# Substitutions in a minibinder against holo-[acyl-carrier-protein] synthase

The target is holo-[acyl-carrier-protein] synthase from Eubacteriales, an enzyme that attaches phosphopantetheine to acyl carrier protein. The modelled site lies mainly on β-strands, where hydrophobic and polar side chains sit close together.

Target sequence: MVKGVGTDIIEISRIKRAIEKTNFINRVFTENEIEYLKNKNVESAAGYFAAKEAVSKALGTGIKGFSFKDIEILKRDGAPYVVLHRGAKKIAEEKEIKNIQISISHCREYAVAFVVMEG

Starting binder, 86 residues: SDAAASREIQRRGELTIRLTVENARNFARAGNANAVELYFQRGSRLVRRFDPELSPEQLRRLQRRGRALARRQGLPSDKAFDDLVR

Here is the predicted structure of the unmutated complex.
């Protein structure tokens, strides 16, 4: 049963500007994400940011209880998947979410993420 | 210029439509075909959010293009992007 749907679209130029600030990357991305993204185009980072936004929307209002780092985007066989930590994980457990599906796409100007949560 | 601005708005709408269809296809191929209609609805809202001054004719044109793309990807297309013109 679908328990939540989330989507986000972001201008890649916004992420380009944010990355130039020293603390943005460390506030938003986990160490694993930073290691993956360090050799990727800015479009990939924008996609990961859009993915975190989409996941937070699919959870509903993550009331105060988590940060962007609580939503981790990882890769397996070239496909993204979501790992939730701390506050985000607790909300998902309370909502009995058992499966999270995610898709990320981008072009030169935009990145978009779509998230479906099932229980 | 007005013509250049209009072309940019149309191009942005077309990119959003294409990205929406690509995401819907990925979910359908992963076995989540029942969510495809929700993604068409979300994509329609994103087009309007970015360019709220799109004319009804521009929206119908984008809808036709989105439906053609969905059909080419083997997705349900007859009602794809209905919300663009509703």
């Amino acid at each position: 049963m679908v328990k939540g749907v989330g989507t986000d679209i972001i201008e890649i130029s916004r992420i380009k500007r944010a990355i130039e600030k020293t603390n943005f990357i460390n506030r938003v991305f986990t160490e694993n994400e930073i290691e993956y993204l360090k050799n990727k185009n800015v479009e990939s980072a924008a996609g990961y940011f859009a993915a975190k936004e989409a996941v937070s929307k699919a959870l509903g209002t993550g009331i105060k209880g988590f940060s962007f780092k609580d939503i981790e985007i990882l890769k397996r066989d070239g496909a993204p998947y979501v790992v939730l930590h701390r506050g985000a994980k607790k909300i998902a457990e309370e909502k009995e979410i058992k499966n999270i599906q995610i898709s990320i796409s981008h072009c030169r100007e935009y990145a978009v993420a779509f998230v479906v949560m099932e229980g | 210029s007005d013509a250049a601005a209009s072309r940019e708005i149309q191009r942005r709408g077309e990119l959003t439509i294409r990205l929406t269809v690509e995401n819907a296809r990925n979910f359908a191929r992963a076995g989540n075909a029942n969510a495809v209609e929700l993604y068409f609805q979300r994509g329609s809202r994103l087009v309007r959010r970015f360019d709220p001054e799109l004319s009804p004719e521009q929206l119908r044109r984008l809808q036709r293009r989105g439906r053609a793309l969905a059909r080419r990807q083997g997705l349900p297309s007859d009602k794809a992007f209905d919300d663009l013109v509703r």

Every structure and binding outcome here comes from computation rather than measurement. Each step makes one substitution in the template, meaning the best binder so far.

## Step 1: R12Y

R12, in binder helix 1, has no assignable contacts because the starting design cannot be placed reliably. If edited by R12Y, the binder is predicted to bind less strongly. Its placement remains uncertain, so contacts offer no explanation.

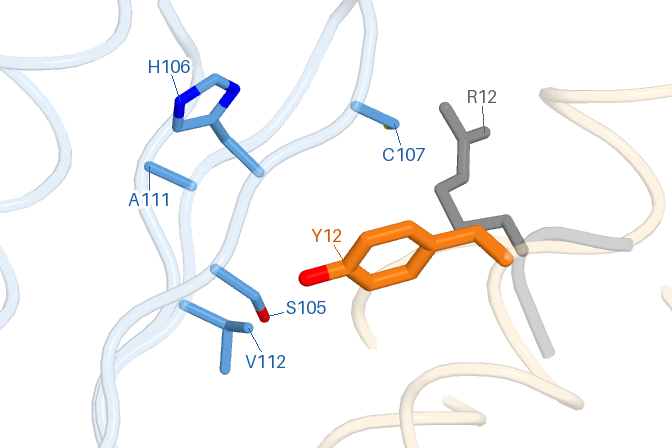
R12Y near target S105, H106, C107 and V112, with the old binder laid onto the new pose (old side chain gray, new orange, target residues blue). In every panel, a dashed line is a polar contact in that particular model; only those that persist from model to model count as bonds in the text.

## Step 2: L19A

L19, also in helix 1, likewise has no reliable partners. The binder bearing L19A is expected to engage the target less tightly than the template does. Alanine offers less hydrophobic surface, but without a dependable pose the cause stays open.

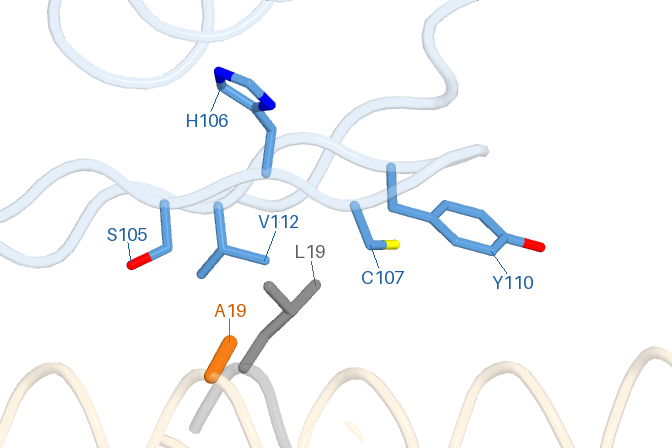
L19A with target S105, H106, C107, Y110 and V112.

## Step 3: Y39A

Y39 sits in binder helix 2, its contacts undefined. Predicted binding after Y39A is much stronger, and this variant becomes the template. A well-defined pose appears, with A39 against target F114. The tyrosine was probably too bulky to let the helix approach that ring.

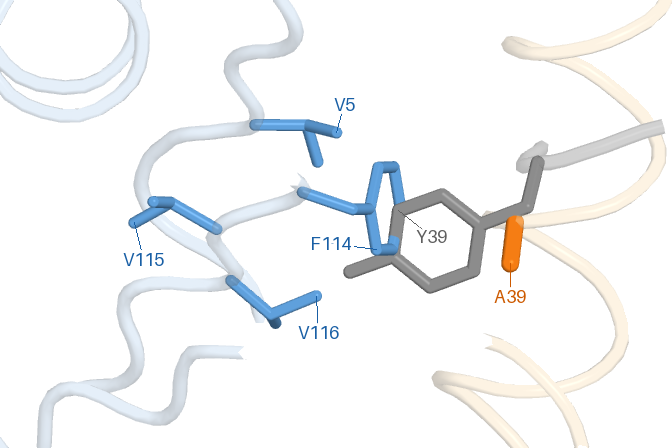
Y39A with target V5, F114, V115 and V116.

## Step 4: R12L

Binder R12 now rests against target Y110. With R12L, the binder is predicted to bind far less strongly. The pose becomes uncertain again. Since tyrosine also fares poorly here, arginine's reach or charge may matter.

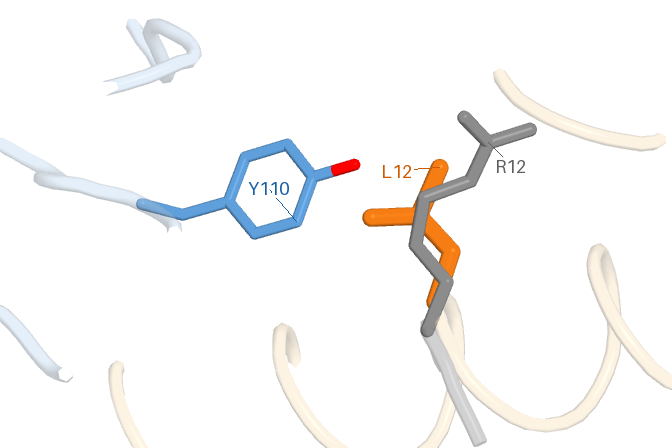
R12L beside target Y110.

## Step 5: F27L

F27 in helix 1 lies over target Q101, I102, S103 and F114. The binder bearing F27L is modelled to engage more tightly than the template, and replaces it. Leucine keeps target S103 and F114. Binder N23 gains packing with target I104 and binder N34 a hydrogen bond to target E118, although binder L38 leaves target F114. The smaller side chain may let its polar neighbours settle closer.

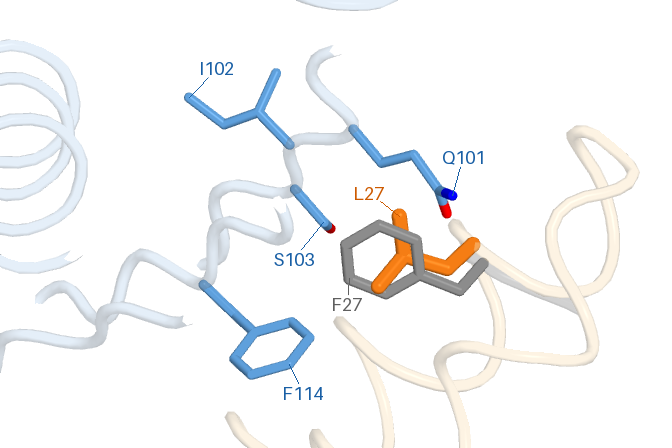
F27L with target Q101, I102, S103 and F114.

## Step 6: N34L

N34 in helix 2 hydrogen-bonds to target E118. Computed binding after N34L is about the same, so the template stays. Leucine meets target V2, while binder L38 reaches target V2 and F114. The added packing plausibly offsets the lost bond.

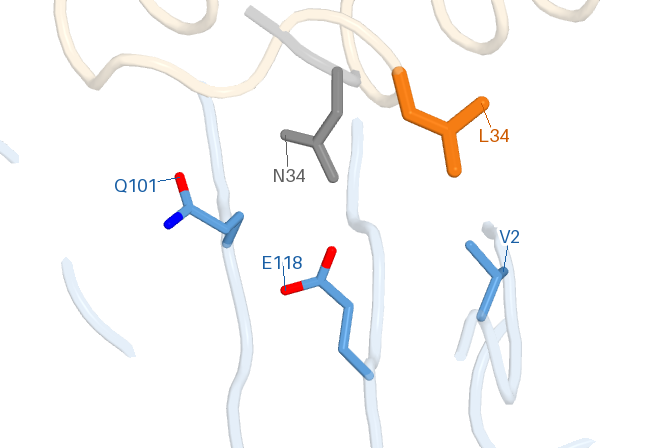
N34L with target V2, Q101 and E118.

## Step 7: N34R

The same asparagine, bonded to target E118, now becomes arginine. So edited, the binder is expected to bind about as strongly, and N34 remains. Arginine leans on target V2 without forming a salt bridge to E118. Binder N32 gains a hydrogen bond to target Q101, and binder L38 trades target V116 for V2 and F114. Position 34 seems to allow several comparable arrangements.

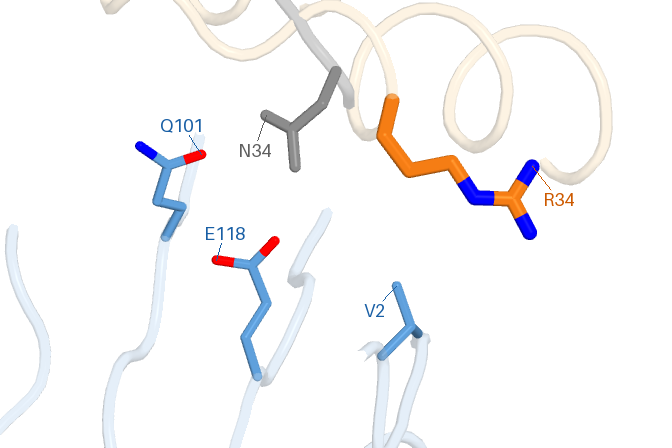
N34R with target V2, Q101 and E118.

## Step 8: L27E

Binder L27 contacts target S103 and F114. The binder bearing L27E is predicted to engage far less tightly than the template. No reliable pose remains, probably because burying a carboxylate against a phenyl ring strips away water without supplying a charged partner.

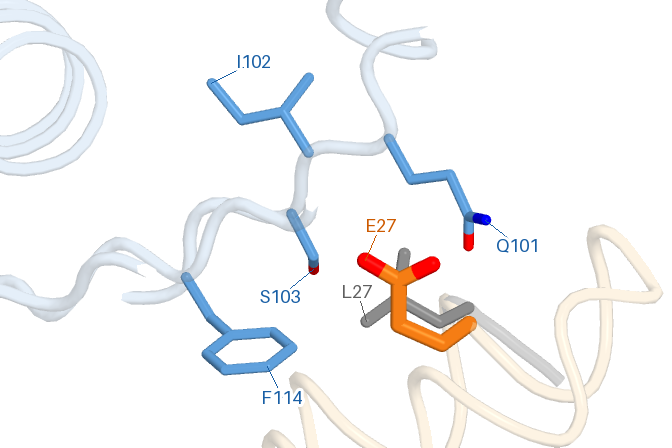
L27E laid onto the earlier pose, with target Q101, I102, S103 and F114.

## Step 9: F50V

F50 in helix 2 touches target I9 and Y110. Modelled binding after F50V is stronger, and the substitution is carried forward. Valine keeps only target I9. Binder R49 gains a salt bridge to target D8, and binder L15 and L46 reach target E109 and V112 respectively, while binder L38 loses target V116. Removing the ring may help both helices seat themselves.

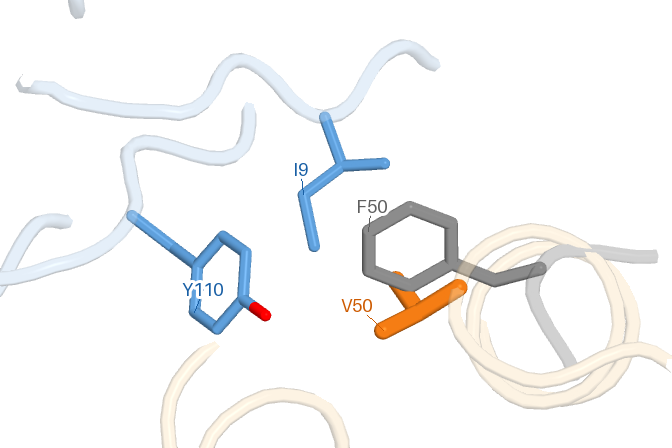
F50V with target I9 and Y110.

## Step 10: N23M

N23 in helix 1 hydrogen-bonds to target S103 and S105 and to the backbone of target I104, S105 and V112. If edited by N23M, the binder is predicted to bind much less strongly. Methionine packs against target S103, V112, A113 and F114, with a backbone hydrogen bond to S103. Binder N26 loses its bond to that serine, and binder L15 leaves target C107. Hydrophobic contact apparently cannot replace an amide that both donates and accepts hydrogen bonds.

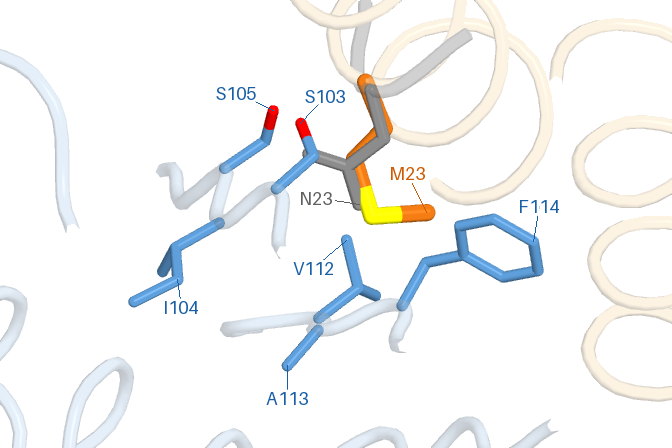
N23M with target S103, I104, S105, V112, A113 and F114.

## Step 11: R42T

R42 in helix 2 stretches across target V5, T7 and F114. The binder bearing R42T is expected to engage about as tightly as the template, which is retained. Threonine keeps target T7 and F114, and binder L38 regains target V116. The positive charge appears dispensable.

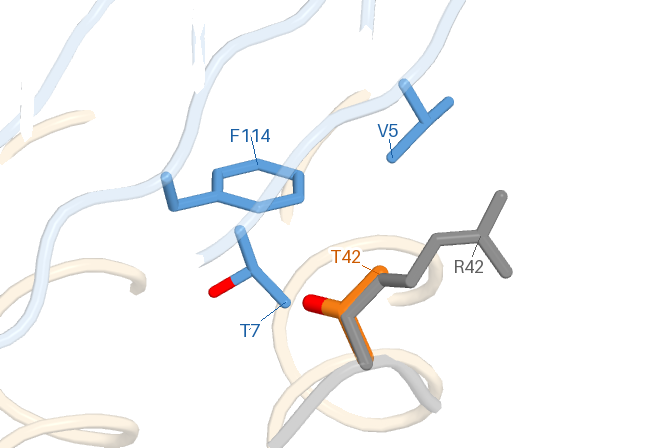
R42T with target V5, T7 and F114.

## Step 12: E22D

E22 in helix 1 lies against target S105. Predicted binding after E22D is essentially unchanged, and glutamate stays. The shorter aspartate only grazes the serine, suggesting that this contact contributes little.

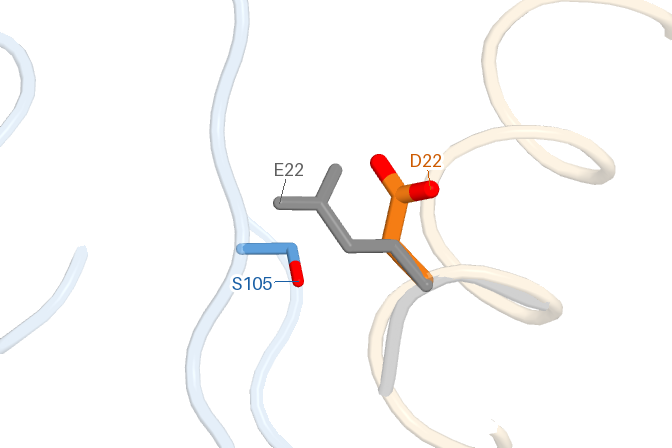
E22D beside target S105.

## Step 13: N26D

N26 in helix 1 hydrogen-bonds to target S103. With N26D, the binder is computed to bind far less strongly. Aspartate finds no lasting partner, the pose shifts, and binder L15 loses target C107 and E109. The likely cause is the exchange of a hydrogen-bond donor for a negative charge that is costly to desolvate.

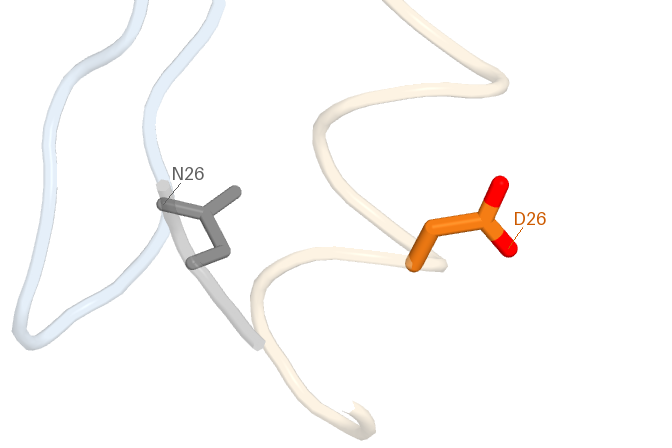
N26D, with the old binder laid onto the new pose and no target residue near enough to draw.

## Step 14: R49Y

R49 in helix 2 forms a salt bridge with target D8 but lies near the positive target K57. The binder bearing R49Y is modelled to engage about as tightly as the template, which keeps arginine. Tyrosine rests on target I9, and binder L19 gains a backbone hydrogen bond to target S105. These gains and the relief of repulsion may balance the lost bridge.

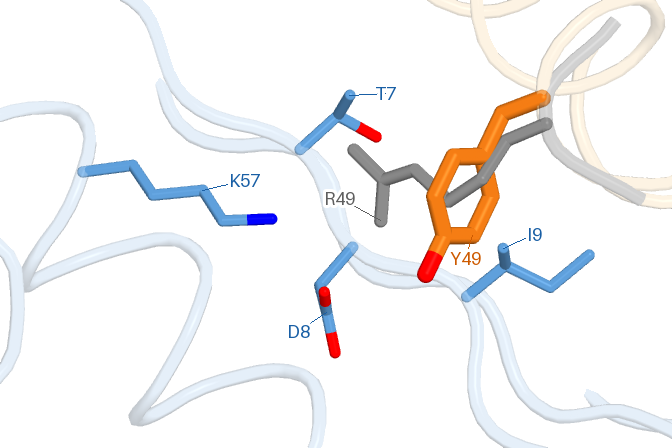
R49Y with target T7, D8, I9 and K57.

## Step 15: N32S

N32, in the loop between binder helices 1 and 2, lies against target Q101 and hydrogen-bonds to it. Expected binding after N32S is much weaker. Serine merely brushes target E118, and although binder L27 gains target I102, binder N23 loses its hold on target I104. Serine is probably too short to anchor the loop.

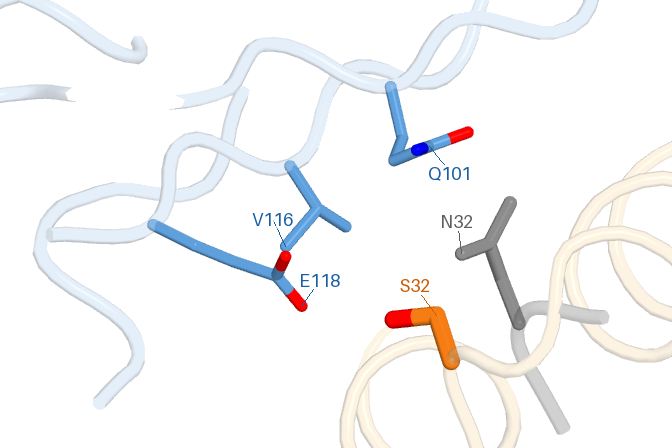
N32S with target Q101, V116 and E118.

## Step 16: R18V

R18 in helix 1 makes only glancing contact with target C107. If edited by R18V, the binder is predicted to bind far less strongly. It can no longer be placed reliably, which so faint a contact does not explain. Valine's low helix propensity is one possible cause.

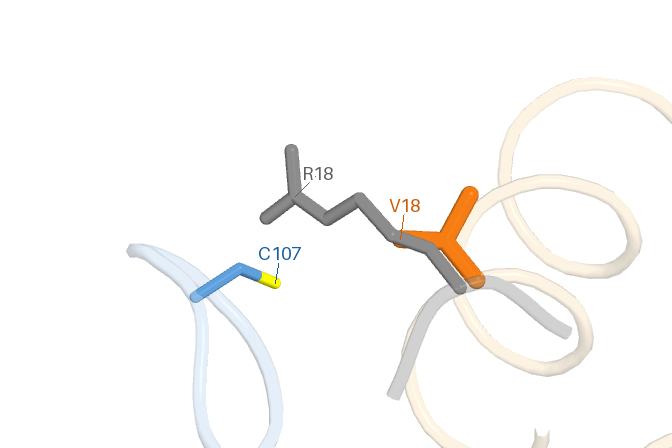
R18V beside target C107.

## Step 17: L27Y

In the current template, L27 touches target Q101, S103 and F114. The binder bearing L27Y is expected to engage much less tightly. Tyrosine meets target V116 instead, and binder N23 loses its bonds to the backbone of target I104 and V112. Phenylalanine also trails leucine here, so ring bulk probably interferes, perhaps aggravated by the hydroxyl.

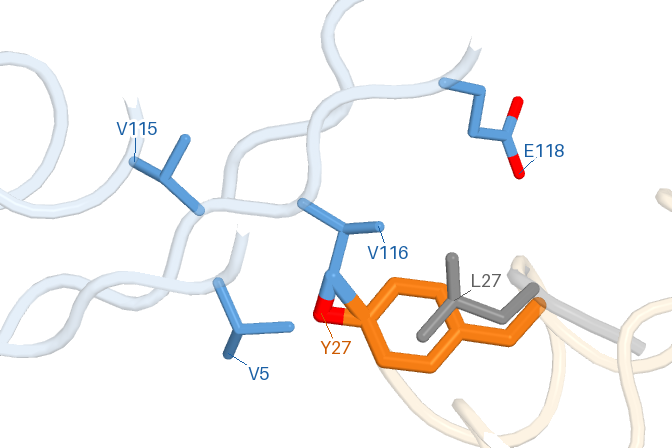
L27Y near target V5, V115, V116 and E118, with the old binder laid onto the new pose.

## Step 18: L15F

L15 in helix 1 nestles against target C107, E109 and Y110. Computed binding after L15F is weaker. Phenylalanine keeps those partners and binder L38 regains target V116, but binder L19 and L46 lose target C107 and V112 respectively. The larger ring may prop its neighbours away from the surface.

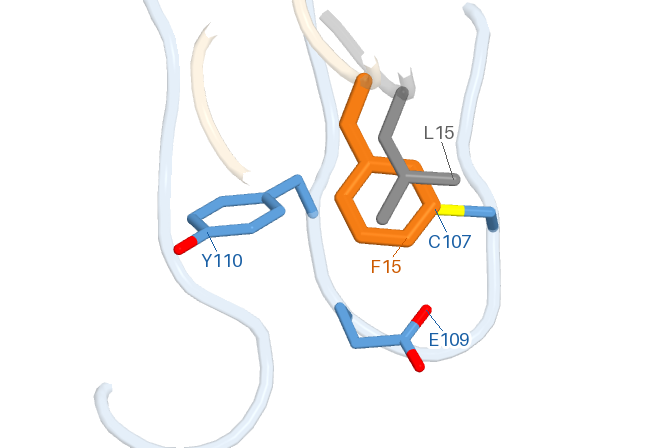
L15F with target C107, E109 and Y110.

## The resulting design: F27L+Y39A+F50V

The best design overall carries F27L+Y39A+F50V. It has a confidently modelled interface and is predicted to bind far more strongly than the start.

Final sequence: SDAAASREIQRRGELTIRLTVENARNLARAGNANAVELAFQRGSRLVRRVDPELSPEQLRRLQRRGRALARRQGLPSDKAFDDLVR

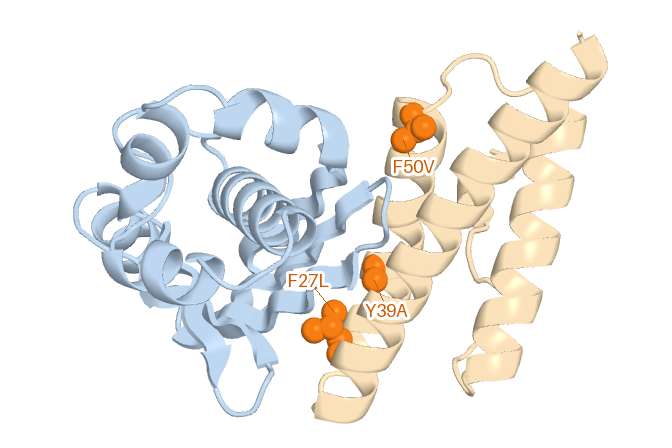
The final complex, target pale blue and binder pale orange, with the side chains changed by F27L+Y39A+F50V as orange spheres.

## What this target wants from a binder

The predictions favor a polar centre flanked by compact hydrophobic side chains. Binder N23, N26 and N32 supply amides that hydrogen-bond to target Q101, S103, S105 and nearby backbone. Around them, the preferred binder residues are alanine at 39 and leucine at 27 against target F114, valine at 50 against target I9, and leucines at 15 and 19 near target C107 and Y110. Arginine is favored at binder positions 12 and 18, for less clear reasons, while 22, 34, 42 and 49 tolerate the alternatives tried.

The models argue against aromatic rings at binder positions 15, 27, 39 and 50, negative charge at 26 or 27, and giving up the central amides, even in return for more packing.